User: The target is a DUF5666 domain-containing protein from an Acidobacteriota bacterium: MLLPAVAAAHGGMREIRGTIQKVDTDSVIVKRVDGNIEAVQLTPSTTYKVGNAAGSRRDLRAGSRVVVHFGRDGKALEIHLPPRK

The starting antibody Fv, numbered sequentially along each chain: VH: EVQLVESGGGVVQPGRSLRLSCAASGFTFSSYVMHWVRQAPGKGLEWVAVILVFSSLIYYADSVKGRFTISRDNSKSTLYLQMNNLRAEDTAVYYCARAGGSDPSDGNSINAGFEYWGQGTLVTVSS VL: QSVLTQPPSVSAAPGQKVTISCSGSSSNIGGNYVSWYQQLPGTAPKLLIYDNSKRPSGIPDRFSGSKSGTSATLGITGLQTGDEADYYCGTFDDNTFRTVFGGGTKLTVL

Co-folded model of the target and the binder:
């Protein structure tokens, strides 16, 4: 298994990049850049960044680019979204 | 030697319930997205439900939503389908299927191919 | 009514080539990987092609897949009597957020 190249911030934990397809109650569905569609589980501990600023779950939008950093439990640890225009 | 074995099918009257089981072996069950797919006699394949690697992430076909419940017990390597308020149109062979192949990245994918299928269990709903 | 359209049947002689088409839309075949399944009489489906054109281990290279626009094609060369089966295309549909299948194609080897 090849891990994503950007692992240093989270100790070599898994990362995916893609586009948000759908936002559900406890998950976000991401179409990865390789074309695979993966459901990402969100938790109360999941953190969000919008550009360099702190964000929240309310910033998740279908159509947005996204980077997801996973925790050791396989759930979203941190989610990065593009800066607001 | 990946194996998926469905059980729990049978003949029931409309309005009754059945619980299907799919016993999995030969792979790390908890790492794979699992599906139910059904096939009415003489008809094509119809996707029914998916449960992702985390049991809270679940999607259903509109035809079964509110009546069927997919679940998994990772400690027993078993997938379930609870079918309530059965109707004649639910008559089908029910297959469990594992998403993805030998590539670990495909095991998490909702849109991966279904590499392994059980042999199916027949559910007949008739008066 | 299947979301993806396949011919109901095709036939060819042993040793020949056949193709099976699968027609969809931009929300399914156009934007997502296509898989093909073989279902021999009385058996469960078997994955034949994934990711439009890739073969799982154990599938001979006389089976091939391709995709163009909103259509996909399964090709089978060197037909054998053991290839008589139903063949299904499948993919994910972005609009309904579900796996969808074609109606199936019965291949007869004459």
């Amino acid at each position: 298994m090849l891990l994503p190249a950007v692992a240093a911030a989270h100790g070599g934990m898994r990362e995916i990049r893609g586009t948000i397809q759908k936002v559900d109650t406890d998950s976000v569905i991401v179409k990865r850049v390789d074309g695979n569609i993966e459901a990402v589980q969100l938790t109360p501990s999941t953190t969000y960044k919008v550009g360099n600023a702190a964000g929240s779950r309310r910033d998740l939008r279908a159509g947005s680019r996204v980077v997801v950093h996973f925790g050791r439990d396989g759930k979203a640890l941190e989610i990065h979204l593009p800066p607001r225009k | 030697e990946v194996q998926l074995v469905e059980s729990g099918g049978g003949v029931v009257q409309p309005g009754r319930s059945l619980r299907l089981s799919c016993a999995a072996s030969g792979f790390t069950f908890s790492s794979y997205v699992m599906h139910w797919v059904r096939q009415a006699p003489g008809k094509g394949l119809e996707w029914v439900a998916v449960i992702l690697v985390f049991s809270s992430l679940i999607y259903y076909a509109d035809s079964v939503k509110g009546r069927f419940t997919i679940s998994r017990d990772n400690s027993k390597s078993t997938l379930y389908l609870q079918m309530n308020n059965l109707r004649a149109e639910d008559t089908a062979v029910y297959y469990c299927a594992r998403a993805g192949g030998s590539d670990p990245s495909d095991g998490n994918s909702i849109n991966a191919g279904f590499e392994y299928w059980g042999q199916g269990t027949l559910v007949t709903v008739s008066s | 009514q299947s979301v993806l359209t396949q011919p109901p049947s095709v036939s060819a002689a042993p040793g020949q080539k056949v193709t099976i088409s699968c027609s969809g839309s931009s929300s399914n075949i156009g934007g997502n990987y296509v898989s093909w399944y073989q279902q021999l009489p009385g058996t469960a489906p078997k994955l034949l092609i994934y990711d439009n054109s890739k073969r799982p281990s154990g599938i001979p290279d006389r089976f091939s897949g391709s995709k163009s626009g909103t259509s996909a094609t399964l090709g089978i060369t060197g037909l054998q009597t053991g290839d008589e089966a139903d063949y299904y295309c499948g993919t994910f549909d972005d609009n309904t957020f579900r796996t969808v299948f074609g109606g199936g194609t019965k291949l007869t080897v004459l």

Expert: All structures and effects here are computed predictions, with no experimental confirmation.

User: How would you characterise the impact of VH F54G/S105W on the bound state?

Expert: It is predicted to be greatly destabilised. F54 in CDR-H2 rests against target Q41 and K75, while S105 in CDR-H3 grazes target R32. The variant has no reliable pose, so blaming the lost ring or the added bulk would be guesswork.

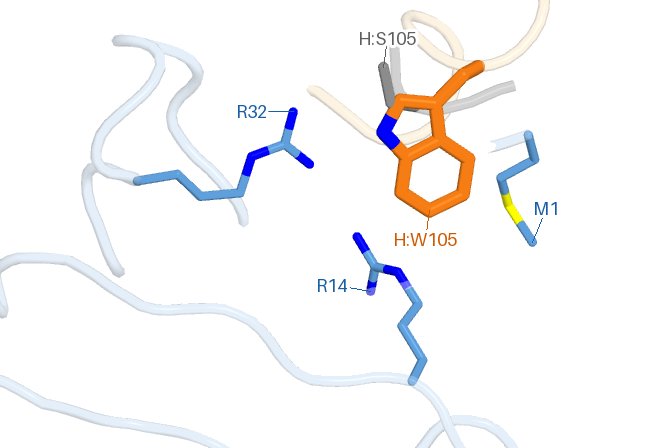
VH S105W laid onto the earlier pose near target M1, R14 and R32, with old side chains gray, new ones orange and target residues blue. These views use one predicted model apiece and draw its polar contacts as dashes; some don't hold up in repeat predictions, and the text doesn't count them.

User: Thinking about VH N111R with VL Y33S. Worth it?

Expert: Probably not; predicted binding falls sharply. N111 in CDR-H3 hydrogen-bonds to the backbone of target G35 and I37, and Y33 in CDR-L1 to that of D34. Disturbing these neighbouring anchors may explain why no dependable pose emerges.

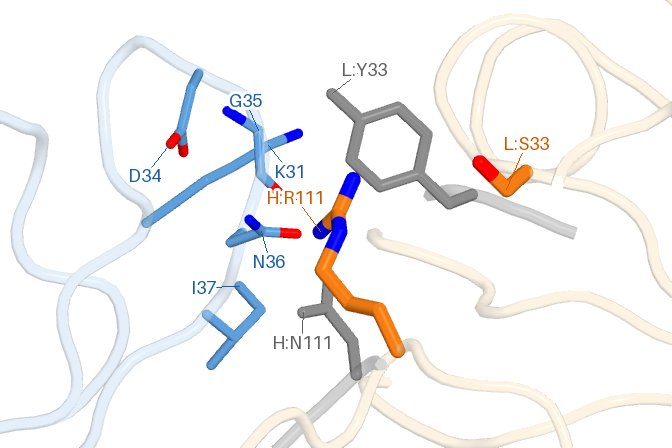
VH N111R and VL Y33S beside target K31 and D34 through I37.

User: Should VH S31D/S105D bind worse than the working design?

Expert: Yes, far worse in the prediction. S31 in CDR-H1 has no consistent contact and S105 only brushes target R32. The variant cannot be placed confidently, and those sparse contacts don't explain why.

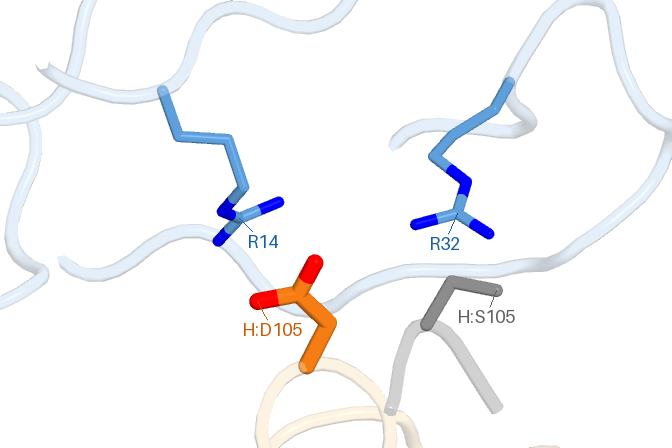
VH S105D near target R14 and R32.

User: Claim: VH G107S/I110L is a better binder. Agree or disagree?

Expert: Agree, it is predicted to bind better and becomes the working design. In CDR-H3, position 107 makes no stable contact either way. L110 keeps the backbone pairing and packing with target I37 but loses I29, while VH D106 gains a hydrogen bond to target N36. Neither substitution can be credited alone.

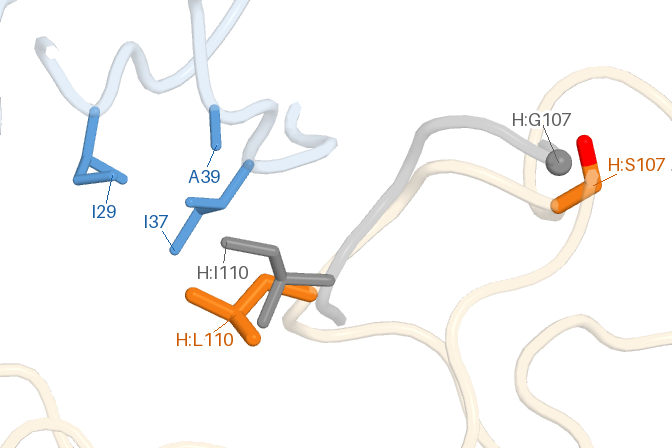
VH I110L/G107S with target I29, I37 and A39.

User: What does VH S105N with VL Y33F do to the bound state?

Expert: It is predicted to be stabilised, and both are carried forward. Position 105 still only skims target R32. Without its hydroxyl, F33 gives up the bond to target D34 but lies against N36 as well as G35. VH D106 loses its bond to N36. The wider ring contact may help, though the two effects aren't separated.

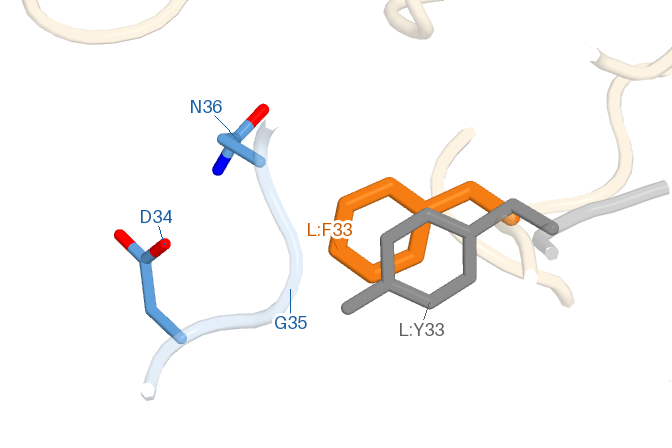
VL Y33F beside target D34, G35 and N36.

User: Is VH S109P worth trying?

Expert: Probably not; a large drop in binding is predicted. S109 touches and hydrogen-bonds to target N36, whereas the proline variant has no convincing pose. Proline lacks a backbone NH and restricts the chain, which may distort CDR-H3 beside the pairing at 110.

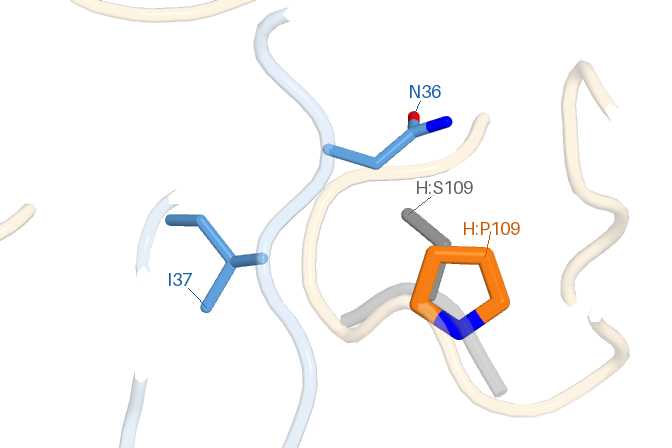
VH S109P near target N36 and I37.

User: Would VH N111Q bind worse than the working design?

Expert: Yes, much worse by prediction. Glutamine keeps the bond to target G35 and packing on I37, but loses the I37 backbone bond and N36 contact. VH N108 and S109 also lose packing, and gains elsewhere don't compensate. One extra methylene probably carries the amide too far to bridge both backbone sites.

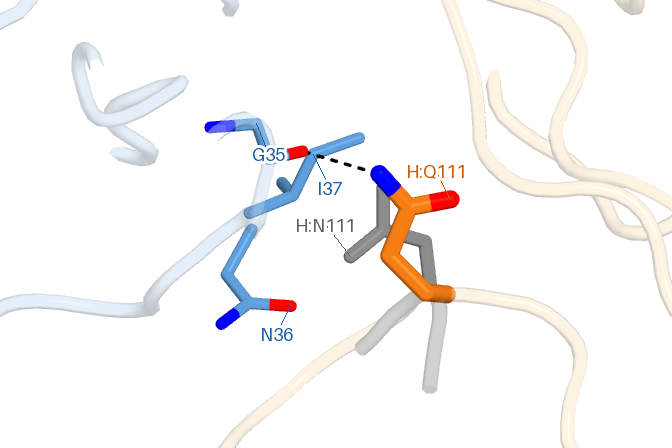
VH N111Q with target G35, N36 and I37.

User: Claim: VH F54Y/S109N improves binding. Agree?

Expert: Disagree; predicted binding is weaker. Tyrosine sits against target Q41 as phenylalanine does. N109 still touches target N36 but loses serine's hydrogen bond, a possible cost. VH N108 trades packing on target E38 for a bond to the A39 backbone.

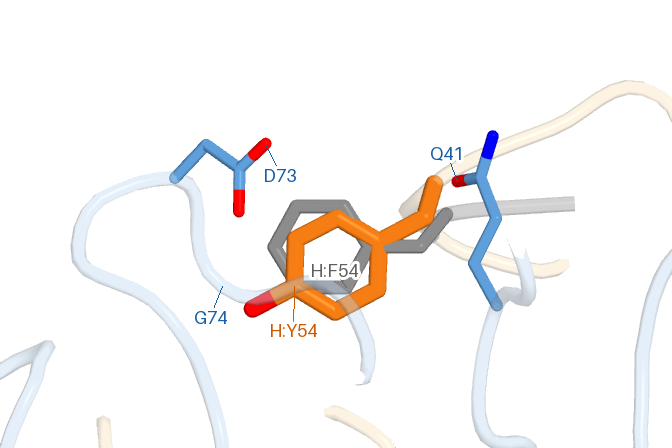
VH F54Y near target Q41, D73 and G74.

User: How does VH D106G/N111Y affect the bound state?

Expert: It is strongly destabilised in the model. Position 106 loses only a glancing contact with target N36, but Y111 forfeits both backbone bonds and scarcely reaches N36 and I37. That seems the likelier cause, given N111Q. New contacts, including a salt bridge from VH D103 to target R32, don't rescue it.

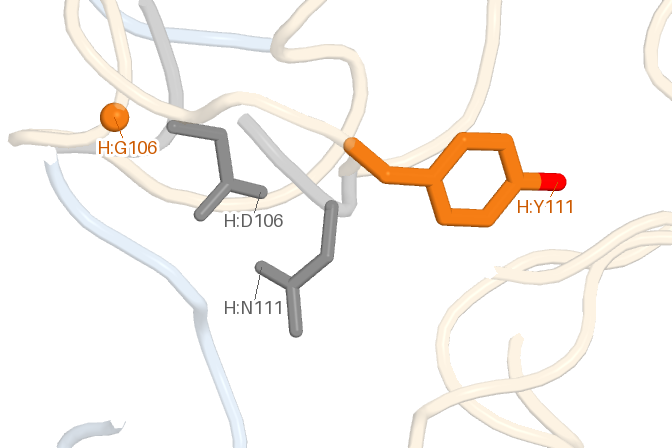
VH N111Y/D106G with the old binder laid onto the new pose and no target residue close enough to draw.

User: Thinking about VH S109D with VL F92Y. Worth it?

Expert: Probably not; binding is expected to fall steeply. D109 keeps the target N36 contacts and adds a bond to the I37 backbone. Y92 in CDR-L3 stays on I37 and bonds to target Q21. However, VH N111 loses its I37 bond, VL F33 leaves N36 and VL F97 leaves I29. The new polar contacts may displace more useful ones.

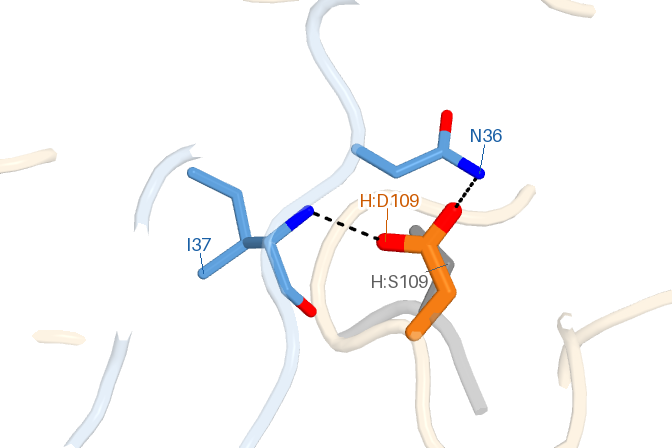
VH S109D beside target N36 and I37.

User: Should VL F92Q bind worse than the working design?

Expert: Yes, it is predicted to be worse. F92 covers target I37, while glutamine makes no lasting contact. That hydrophobic side chain apparently needs a nonpolar partner.

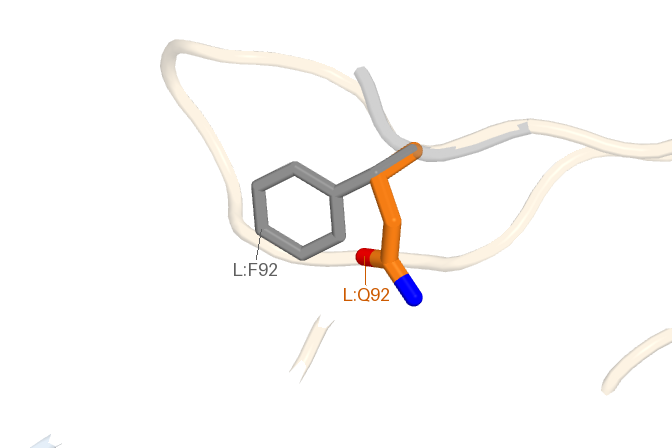
VL F92Q with the old binder laid onto the new pose and no target residue near enough to show.

User: Claim: VH F54N/S55R binds better. Agree or disagree?

Expert: Disagree; predicted binding is about equal, so neither is kept. N54 replaces ring packing on target Q41 with a hydrogen bond, plausibly an even trade against a polar side chain. Position 55 stays out of steady contact, and VH D106 regains its bond to target N36.

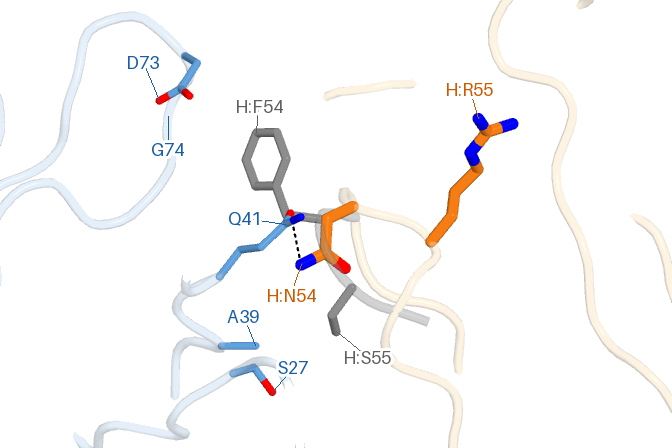
VH F54N/S55R near target S27, A39, Q41, D73 and G74.

User: How would you characterise the impact of VH S109I?

Expert: The bound state is predicted to be stabilised, and this becomes the working design. Isoleucine gives up the hydrogen bond to target N36 but packs along N36, I37 and E38. VH N108 exchanges its E38 contact for backbone pairing with target A39, and VH L110 reaches target I29. The branched nonpolar side chain probably seats CDR-H3 more snugly along this strand.

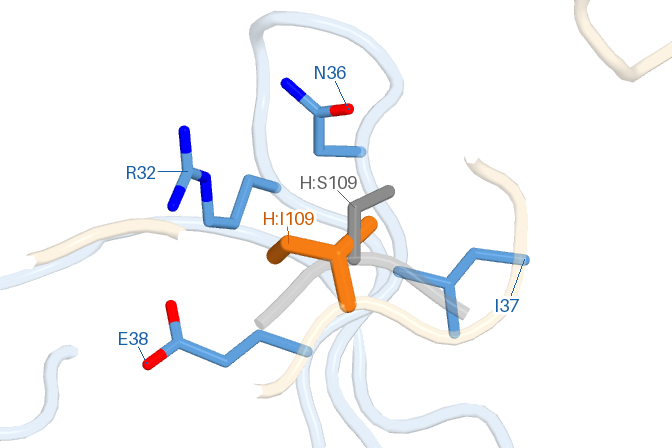
VH S109I with target R32, N36, I37 and E38.

User: Is VH N108G worth it?

Expert: Probably not; binding is predicted to fall. N108 bonds to the target A39 backbone through both its side chain and main chain. Glycine merely brushes I37, E38 and A39, and VL F97 loses target Q21. Removing the amide and adding flexibility likely loosens the pairing.

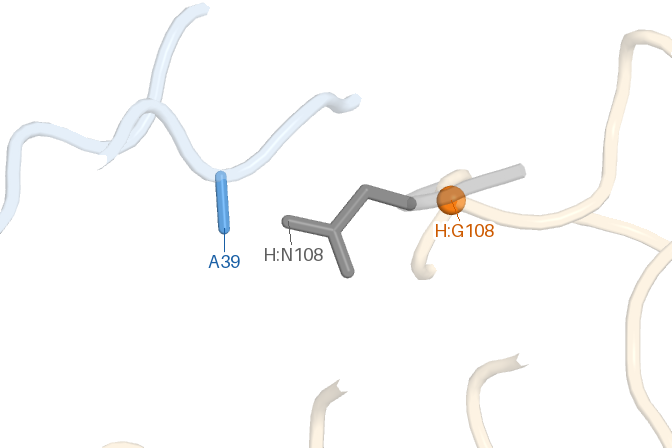
VH N108G beside target A39.

User: Would VH Y59W/N105S bind worse than the working design?

Expert: Yes, the prediction is worse. Y59 in CDR-H2 hydrogen-bonds to target D24, whereas tryptophan lacks the hydroxyl and only grazes K22. N105 by now rests on target R14 and bonds to it through its own backbone, contacts that serine loses. Either loss could be responsible.

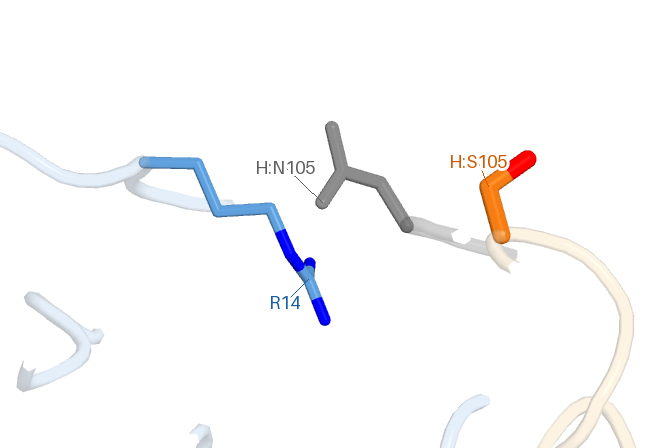
VH N105S near target R14.

User: Claim: VH D106S/L110I is a better binder. Agree?

Expert: Disagree; modelled binding is about the same, so the working design stands. Position 106 swaps a salt bridge with target R32 for a hydrogen bond to E38. I110 matches leucine's packing on target I29 and I37 and its backbone pairing, suggesting either suits this hydrophobic patch. VL N32 gains a bond to target K31, while VL F97 loses Q21.

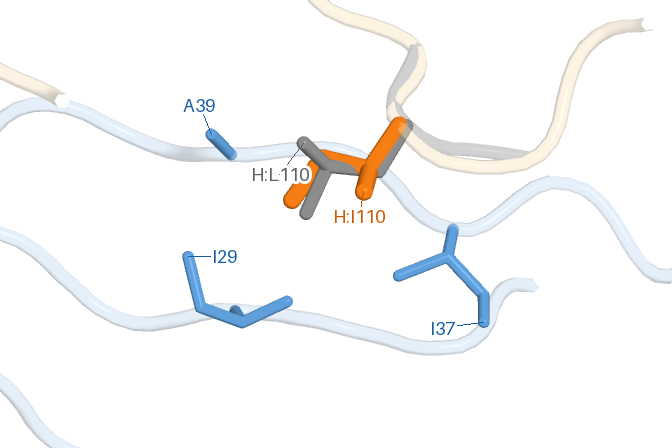
VH L110I with target I29, I37 and A39.

User: Which design is best overall?

Expert: The one carrying VH S105N/G107S/S109I/I110L and VL Y33F, predicted to bind far better than the start, with a confidently modelled interface: VH: EVQLVESGGGVVQPGRSLRLSCAASGFTFSSYVMHWVRQAPGKGLEWVAVILVFSSLIYYADSVKGRFTISRDNSKSTLYLQMNNLRAEDTAVYYCARAGGSDPNDSNILNAGFEYWGQGTLVTVSS VL: QSVLTQPPSVSAAPGQKVTISCSGSSSNIGGNFVSWYQQLPGTAPKLLIYDNSKRPSGIPDRFSGSKSGTSATLGITGLQTGDEADYYCGTFDDNTFRTVFGGGTKLTVL

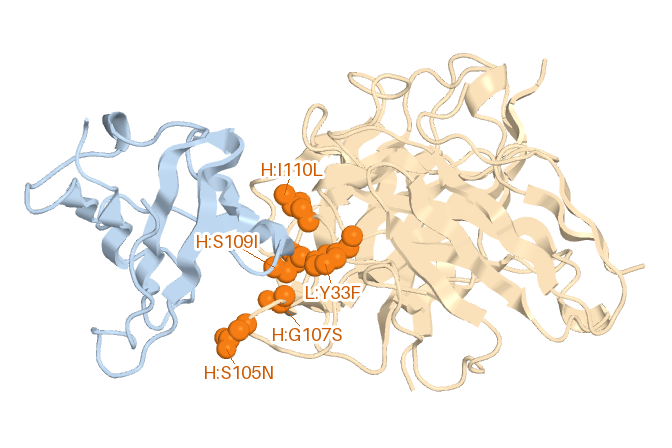
The final complex, with the target pale blue, the binder pale orange and side chains differing from the start as orange spheres.

User: What does this target want from a binder?

Expert: The predictions favor a CDR-H3 lying along target G35 to A39. Asparagines at VH 108 and 111 bond to that strand's backbone, isoleucine at 109 packs along it, and leucine or isoleucine at 110 covers target I29 and I37. Phenylalanines at VL 33, 92 and 97 add packing, with single-substitution evidence only for 92.

Around this core, the predictions support keeping VH Y59 against target D24 and VH N105 against R14, though these are only tested together. VH 54 and 106 appear to tolerate some polar alternatives.

They disfavor larger side chains at VH 111, proline at 109, glycine at 108 and glutamine at VL 92. Asparagine and aspartate at VH 109 also fare poorly, though only in combinations. An extra hydrogen bond seems worth little if it disturbs the core.